The target is a DUF1993 domain-containing protein from Alphaproteobacteria, and the sequence used here may be just one domain of it. The binder is a nanobody, and its site combines helix faces, neighbouring loops and a short stretch of strand. All structures and binding outcomes described here come from computation, not from experiment.

Target sequence: MTFTNMLGTLDHLVSKAIDARMTDDVLVEKLTDDMFPLELQFRVALNQVLLALNQVGGKSVPLEETPYRSLAEIRQRISVVRAHVDHAEPIEWADAEATVDLKLPNGVRFLMSSEEDIRDWIMPNFYFHVTMAYALLRNAGLAIGKMDFIPHMDRHKVPPAK

Starting nanobody, numbered sequentially along the chain and not by an antibody scheme: QVKLEESGGGLVQAGGSLRLSCAASGSTISTYLVGWFRQAPGKEREFVADIYPSDDITYYADSVKGRFTIYRDNYKNTVYLQMNSLKPEDTAVYYCNARYVLFDIGYWGQGTQVTVSS

Co-folded model of the target and the binder:
């Protein structure tokens, strides 16, 4: 269910931008000139889900390597990744002790269990880029708040007393 | 370890041209978002141009649009900045920055001086 929450946040943010009729020009916005534009913030976040599927989900799905040109395209690509998650075997967590060998381009290497990879690498990297996307959208005028970052919390909401 | 080496700077008269090179070693540059930045004495570092991995989509600062062109040669593992119609205000140290897009891990070169005389 972790991936469902992650994809749900991505879909919710892009859907709010579409519903607010933001133009695709927002996709080139950066917080600073040496940081990723909004398009890439979304794409790198989505790639953390795909990376996790390939590292601990037994998949060999390609990463999202082509820049997104529209908000509608981003939403469509989220649906494609959701389909991969929905067809994944429910045992992706069953081998929590399996080793993940993560090698960075600078020669740094991490050896982790599958549980540690998701907890310590995948989730923090995902939410880093989602936070950047949230900030860029809000800076561009989208009416969003903290609950739009954690929309899955709605399923835990206690109904009002009658 | 990824290492970036800038070259091609020098002294040139206004209206002239230079081509800067950013040669990468230790990794394949085609998987990076690569940009050129510049810093004149006493000023903040400013964006000049960048080029996306894969589709080679490019962006330019307004001050250089139409005069500068960024492009990639994956075979040589190098990103270039062609600078035409140079002006004295283009005088700066030019830095290459490369950020690995999968994890947003960035590297800076040490810079190359460009001096444009009147």
């Amino acid at each position: 269910m972790t991936f469902t929450n992650m994809l749900g946040t991505l879909d919710h943010l892009v859907s709010k931008a579409i519903d607010a009729r933001m133009t695709d020009d927002v996709l080139v916005e950066k917080l600073t000139d040496d940081m990723f534009p909004l398009e890439l913030q979304f794409r790198v976040a989505l790639n953390q889900v795909l990376l996790a599927l390939n590292q601990v989900g037994g998949k060999s799905v390609p990463l999202e390597e082509t820049p997104y040109r529209s908000l509608a395209e981003i939403r469509q690509r989220i649906s494609v990744v959701r389909a991969h998650v929905d067809h994944a075997e429910p045992i992706e967590w069953a081998d929590a002790e399996a080793t993940v060998d993560l090698k960075l381009p600078n020669g740094v290497r991490f050896l982790m269990s599958s549980e540690e990879d998701i907890r310590d690498w995948i989730m923090p990297n995902f939410y880093f880029h989602v936070t950047m996307a949230y900030a860029l959208l809000r800076n561009a005028g989208l009416a969003i708040g903290k609950m739009d970052f954690i929309p899955h919390m709605d399923r835990h909401k206690v109904p009002p007393a009658k | 370890q990824v290492k970036l080496e800038e070259s091609g700077g020098g002294l040139v008269q206004a209206g002239g041209s230079l081509r800067l090179s950013c040669a990468a070693s230790g990794s394949t540059i085609s998987t990076y978002l690569v940009g050129w930045f510049r810093q004149a004495p006493g000023k903040e570092r400013e964006f000049v141009a960048d080029i996306y991995p894969s589709d080679d989509i490019t962006y330019y600062a307004d001050s250089v649009k139409g005069r500068f062109t960024i492009y990639r040669d994956n075979y040589k593992n190098t990103v270039y900045l062609q600078m035409n119609s140079l002006k004295p205000e283009d005088t700066a140290v030019y830095y290459c920055n490369a950020r690995y897009v999968l994890f947003d891990i960035g590297y800076w070169g040490q810079g190359t001086q460009v001096t444009v005389s009147s």

In the starting model, the binder's CDR3 lies against a largely hydrophobic patch that includes the target's Phe36, Leu40, Leu51, Leu102, Leu104 and Trp121. CDR2 covers the target's Pro67 and forms salt bridges with its Lys30 and Arg69, while framework residues rest on its Asp33 and Asp34. This design is the current lead as the rounds begin.

Round 1 changes the binder's Leu102 to Thr and Ile105 to Trp, both in CDR3, and predicted binding is weaker. In the current lead, Leu102 packs against the target's Leu63 and makes a backbone hydrogen bond to its Gln48, while Ile105 meets the target's Leu104. The variant has no reliable pose. Threonine may offer too little hydrophobic surface, or tryptophan too much bulk, but the two effects cannot be separated.

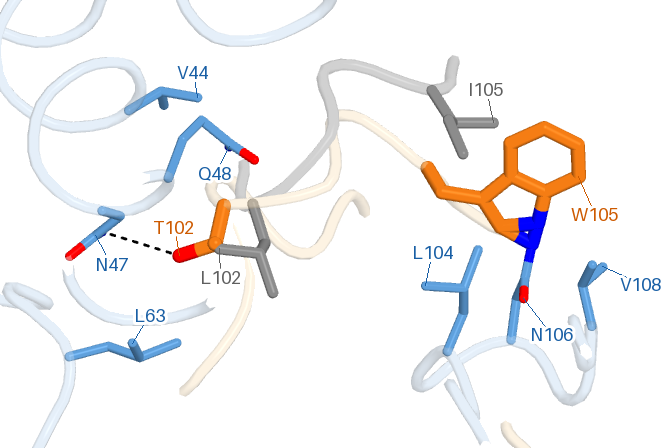
Leu102 to Thr and Ile105 to Trp near the target's Gln48, Leu63 and Leu104, with old side chains gray, new ones orange and target residues blue. In every panel, a dashed line is a polar contact in that particular model; only those that persist from model to model count as bonds in the text.

Round 2 takes the binder's CDR3 residue Phe103 to Leu, which is predicted to diminish binding sharply. The phenyl ring sits among the target's Leu51, Leu102, Leu104 and Trp121, and the variant cannot be placed with confidence. Leucine is also hydrophobic, so the loss probably reflects the size and flat shape of the ring.

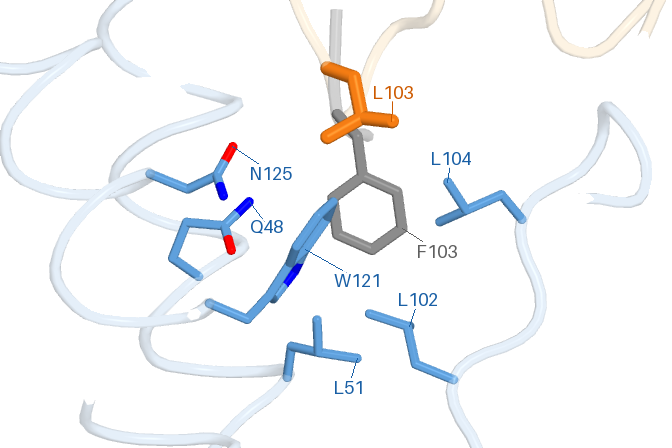
Phe103 to Leu among the target's Leu51, Leu102, Leu104 and Trp121.

In round 3, the binder's Tyr100 to Phe, also in CDR3, comes out behind in the prediction. The tyrosine rests on the target's Pro105, a common pairing of aromatic ring and proline. Phenylalanine keeps the ring and drops only the hydroxyl, yet no dependable pose emerges. The known contact does not explain why.

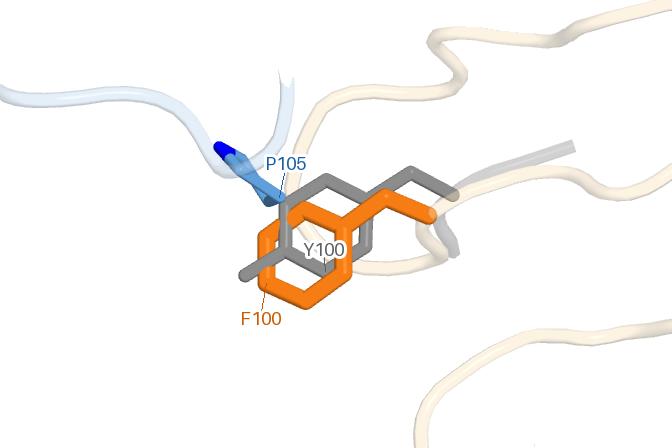
Tyr100 to Phe beside the target's Pro105.

Round 4 changes the binder's Arg99 to Gln, and the variant is predicted to bind much worse. This CDR3 arginine hydrogen-bonds to the backbone of the target's Asp34 and Met35 and packs along both, as well as against its Phe36. The variant's pose is uncertain. Glutamine may be too short to reproduce those bonds and too polar to make up for them against Phe36.

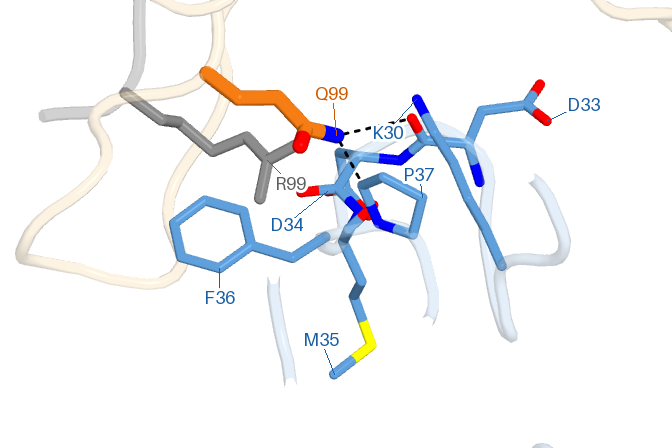
Arg99 to Gln beside the target's Asp34, Met35 and Phe36.

Round 5 pairs the binder's Tyr32 to Phe in CDR1 with Tyr107 to Phe in CDR3, and together they are predicted to strengthen binding. Position 32 goes from grazing the target's Pro105 to packing against it. Position 107 gives up its packing on the target's Asn106 and only brushes that residue and Pro105. Elsewhere, the binder's Val2 gains a backbone-to-backbone hydrogen bond with Pro105, and its Tyr52 a hydrogen bond to the target's Glu39. Shedding the hydroxyls may let the binder settle closer to this loop, though neither edit can be credited alone. Both are carried into the new current lead.

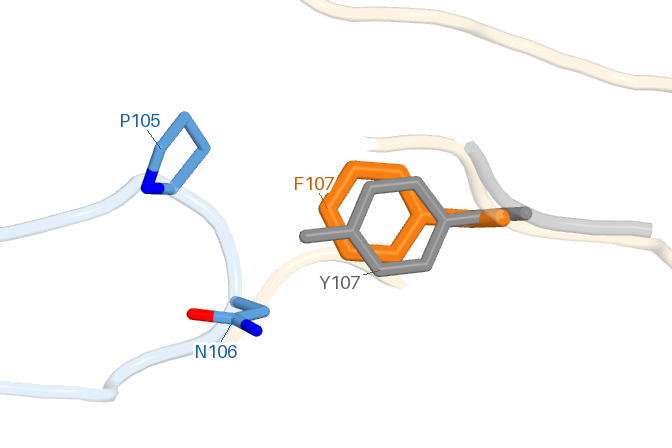
Tyr107 to Phe beside the target's Pro105 and Asn106.

Round 6 combines the binder's Leu33 to Trp in CDR1 with Phe103 to Leu, and the pair is predicted to weaken binding. Tryptophan meets the target's Phe36 just as leucine does, finding no new partner. Leu103 keeps the target's Trp121 but loses its Leu51, Leu102 and Leu104. That thinner packing is the likelier cause, given round 2.

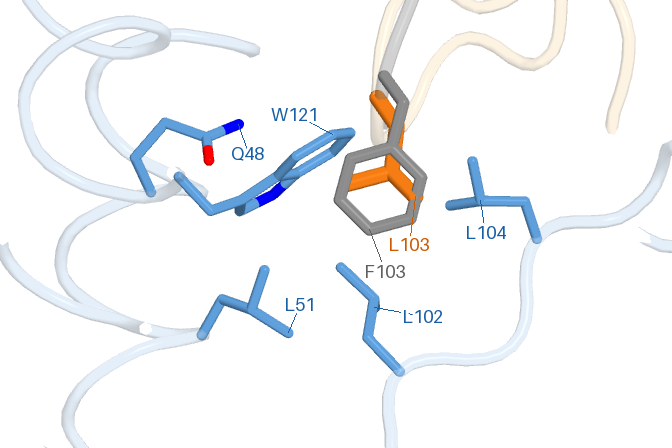
Phe103 to Leu, with the target's Leu51, Leu102, Leu104 and Trp121 around it.

Round 7 changes the binder's Tyr52 to Lys and Ile57 to Glu in CDR2, and predicted binding is far weaker. In the current lead, Tyr52 packs against the target's Pro37 and Pro67 and hydrogen-bonds to its Glu39, while Ile57 lightly touches the target's Pro67 and Arg69. The new charges look complementary to Glu39 and Arg69, but no trustworthy pose results. Losing the ring against the prolines plausibly costs more than charge pairing can return, although the edits are not tested apart.

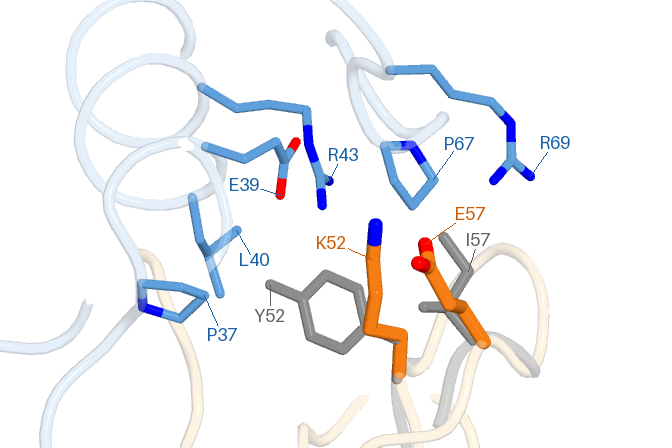
Tyr52 to Lys and Ile57 to Glu, laid onto the earlier design's pose near the target's Pro37, Glu39, Pro67 and Arg69.

With the binder's Tyr100 to Arg, round 8 comes out far behind in the prediction. A flexible, charged side chain replaces the ring on the target's Pro105, and the complex cannot be modelled confidently. Alongside round 3, this suggests that the ring matters and that the hydroxyl contributes as well.

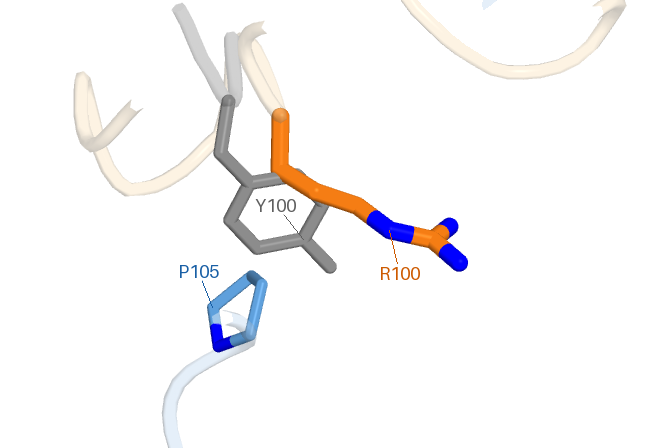
Tyr100 to Arg next to the target's Pro105.

Round 9 applies the binder's Phe103 to Leu alone to the current lead, and it is predicted to bind worse. Leucine again holds only the target's Trp121. The binder's Leu102 picks up the target's Leu51, but its Tyr52 loses the hydrogen bond to the target's Glu39. The smaller side chain appears to underfill the pocket, and this edit could account for the outcome of round 6 without any effect from Trp33.

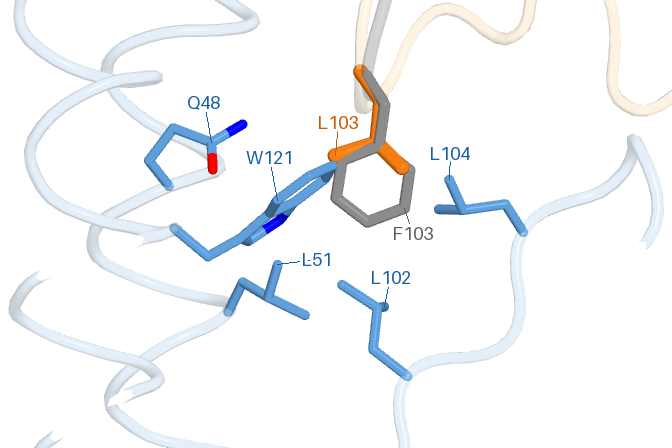
Phe103 to Leu in relation to the target's Leu51, Leu102, Leu104 and Trp121.

Round 10 takes the binder's Asp50 to Ser in CDR2 and Phe103 to Ser, which is predicted to diminish binding greatly. The first edit removes the charge that pairs with the target's Lys30, and the second swaps the ring in the hydrophobic pocket for a small polar group. No credible pose remains. The leucine results make position 103 a sufficient suspect, so the value of the salt bridge stays unknown.

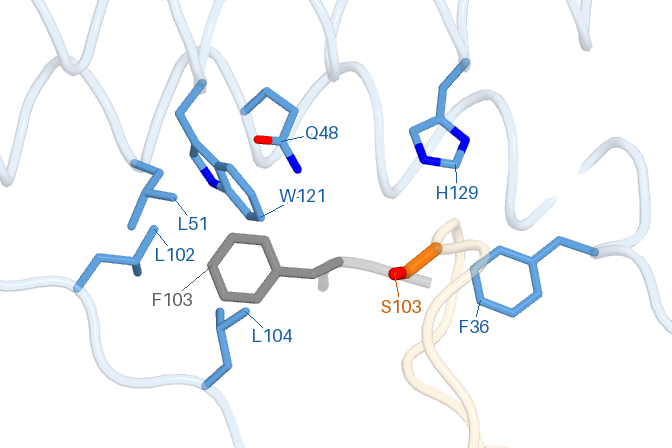
Phe103 to Ser, laid onto the earlier design's pose among the target's Leu51, Leu102, Leu104 and Trp121.

In round 11, the binder's Ile57 to Phe and Arg99 to Leu come out behind in the prediction. Phe57 packs on the target's Pro67, which isoleucine only skims. Leu99 keeps the target's Phe36 and removes a positive charge near its Lys30, but gives up the hydrogen bond to Asp34 and the packing on Asp34 and Met35. New contacts form with the target's Pro37, Leu40 and Asn106, while the binder's Val2 and Phe32 let go of its Pro105. That shift may outweigh the gains, and either edit could be responsible.

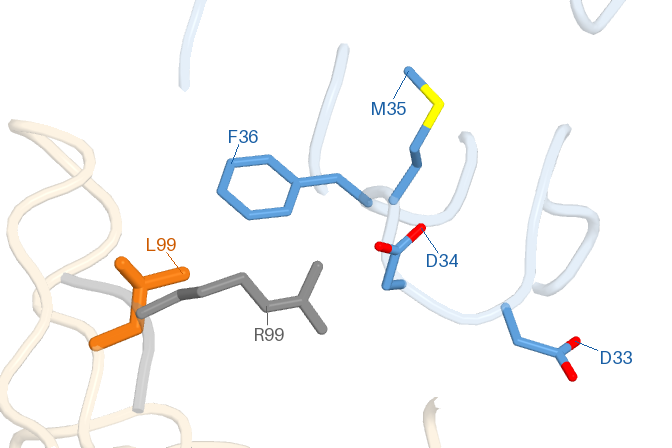
Arg99 to Leu near the target's Asp34, Met35 and Phe36.

Round 12 changes the binder's Thr31 to Lys in CDR1, and this is predicted to boost binding. Neither side chain makes a steady contact with the target, so the contacts do not explain the gain. A longer-range attraction to acidic target residues is one possibility. Lys31 joins the current lead.

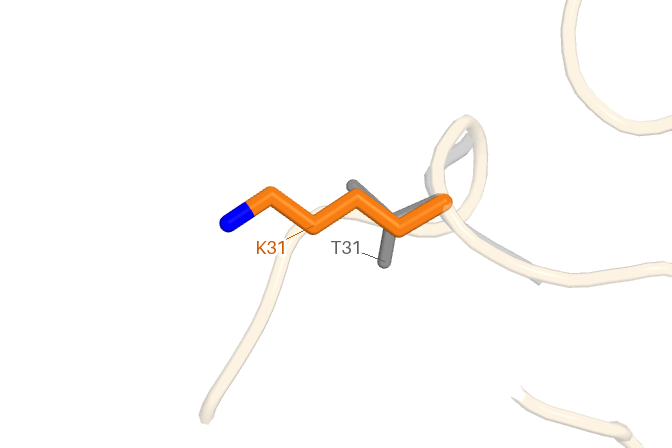
Thr31 to Lys, with no target residue close enough to be drawn.

Round 13 changes the binder's Ser54 to Arg and Asp55 to Ile in CDR2, and predicted binding is about the same. Arg54 forms a salt bridge with the target's Glu65, which serine hardly reaches. Ile55 still packs on the target's Pro67 but cannot keep the salt bridge to its Arg69. Contacts appear at the target's Val44 and Asn106, while packing on its Leu51 and His129 and the backbone bond to Pro105 disappear. The trades seem to cancel, and the current lead stays.

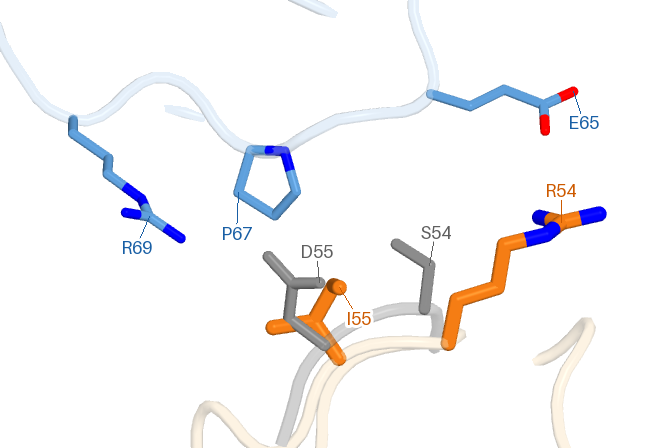
Ser54 to Arg and Asp55 to Ile beside the target's Glu65, Pro67 and Arg69.

Round 14 brings the binder's Asp55 to Gly and Arg99 to Ile, and predicted binding is stronger. Gly55 gives up the target's Pro67 and Arg69, but the binder's Asp56 takes over the salt bridge to Arg69, and its Lys31 now pairs with the target's Glu65. Ile99 keeps the target's Phe36 and loses its Asp34, and the binder's Val2 stops packing on the target's Pro105. Glycine may free CDR2 to adopt a shape that suits both charge pairs, while isoleucine offers Phe36 a nonpolar partner. Arginine is evidently dispensable here, though neither edit is isolated. Both enter the current lead.

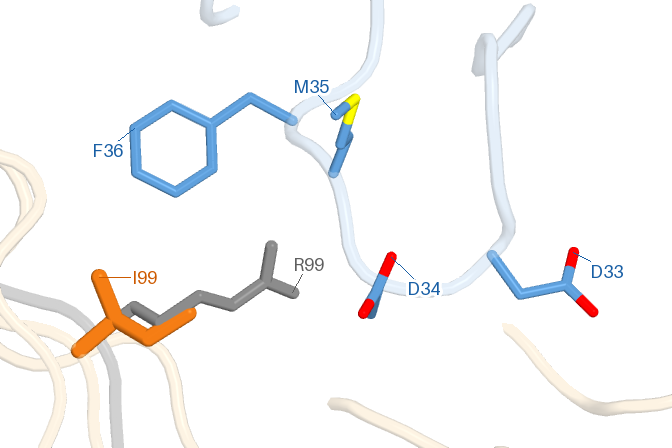
Arg99 to Ile alongside the target's Asp34, Met35 and Phe36.

In round 15, the binder's Ser54 to Tyr is predicted to weaken binding. Serine only grazes the target's Pro67, whereas tyrosine packs against its Glu65. The salt bridges from the binder's Lys31 and Asp56 both vanish, and CDR3 trades the target's Leu63 for its Val44, Asn47 and Asn106. Arginine fits at this position in round 13, so the likely problem is a bulky neutral ring displacing charge pairs without supplying one.

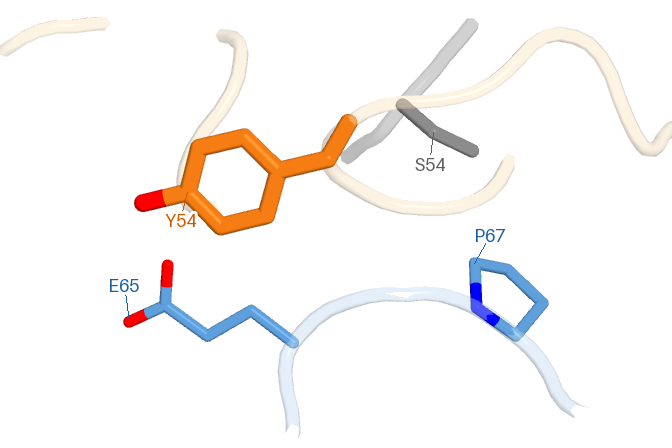
Ser54 to Tyr near the target's Glu65 and Pro67.

Round 16 changes the binder's Phe103 to Trp and Asp104 to Thr in CDR3, and the variant is predicted to bind far worse. In the current lead, Phe103 nestles against the target's Leu102, Leu104 and Trp121, and Asp104 against its Phe36 and His129. The variant yields no convincing pose. Tryptophan may overfill the pocket, or threonine may suit His129 less well than aspartate does.

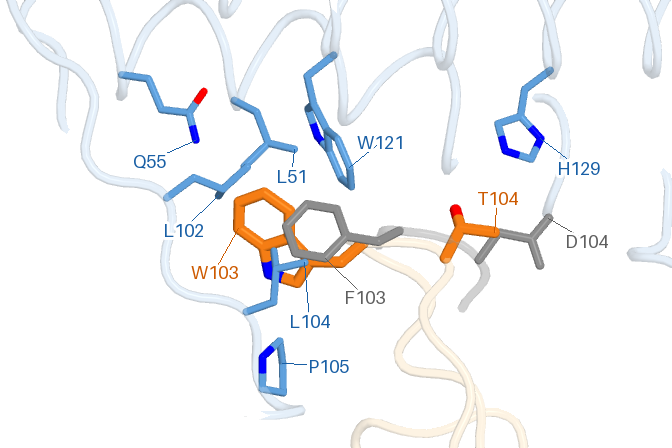
Phe103 to Trp and Asp104 to Thr among the target's Leu102, Leu104, Trp121 and His129.

The best design overall is the one from round 14, carrying Thr31 to Lys, Tyr32 to Phe, Asp55 to Gly, Arg99 to Ile and Tyr107 to Phe. It is predicted to bind far better than the starting nanobody, and its interface is modelled with confidence.

Final sequence: QVKLEESGGGLVQAGGSLRLSCAASGSTISKFLVGWFRQAPGKEREFVADIYPSGDITYYADSVKGRFTIYRDNYKNTVYLQMNSLKPEDTAVYYCNAIYVLFDIGFWGQGTQVTVSS

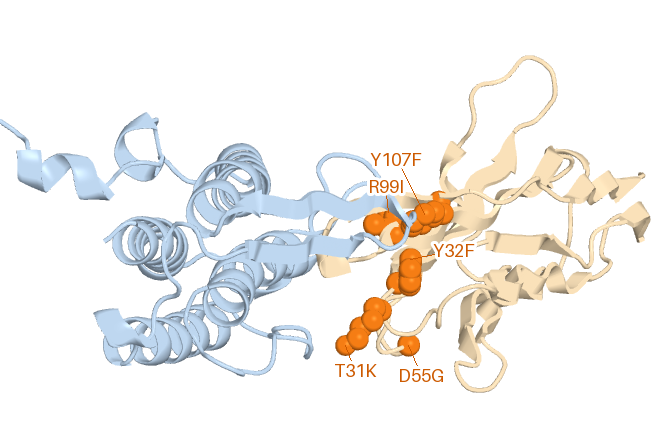
The whole final complex, with the target pale blue, the binder pale orange and side chains that differ from the start as orange spheres.

The predictions favor a hydrophobic CDR3 core flanked by charge pairs. The best-supported choices are the binder's Phe103, against the target's Leu102, Leu104 and Trp121, and its Tyr100, against the target's Pro105. Every variant that replaces either falls behind. The binder's Tyr52, Leu102, Asp104 and Ile105 also look worth keeping, though they are only changed in pairs. Phenylalanines at binder positions 32 and 107 are favored together, as are Gly55 and Ile99, the latter facing the target's Phe36. Around the core, the preferred model pairs the binder's Lys31, Asp50 and Asp56 with the target's Glu65, Lys30 and Arg69, respectively. The predictions argue against a smaller side chain at binder position 103, phenylalanine or arginine at 100, glutamine at 99, charges at 52 and 57 together, and a bulky ring at 54 that disrupts the nearby salt bridges.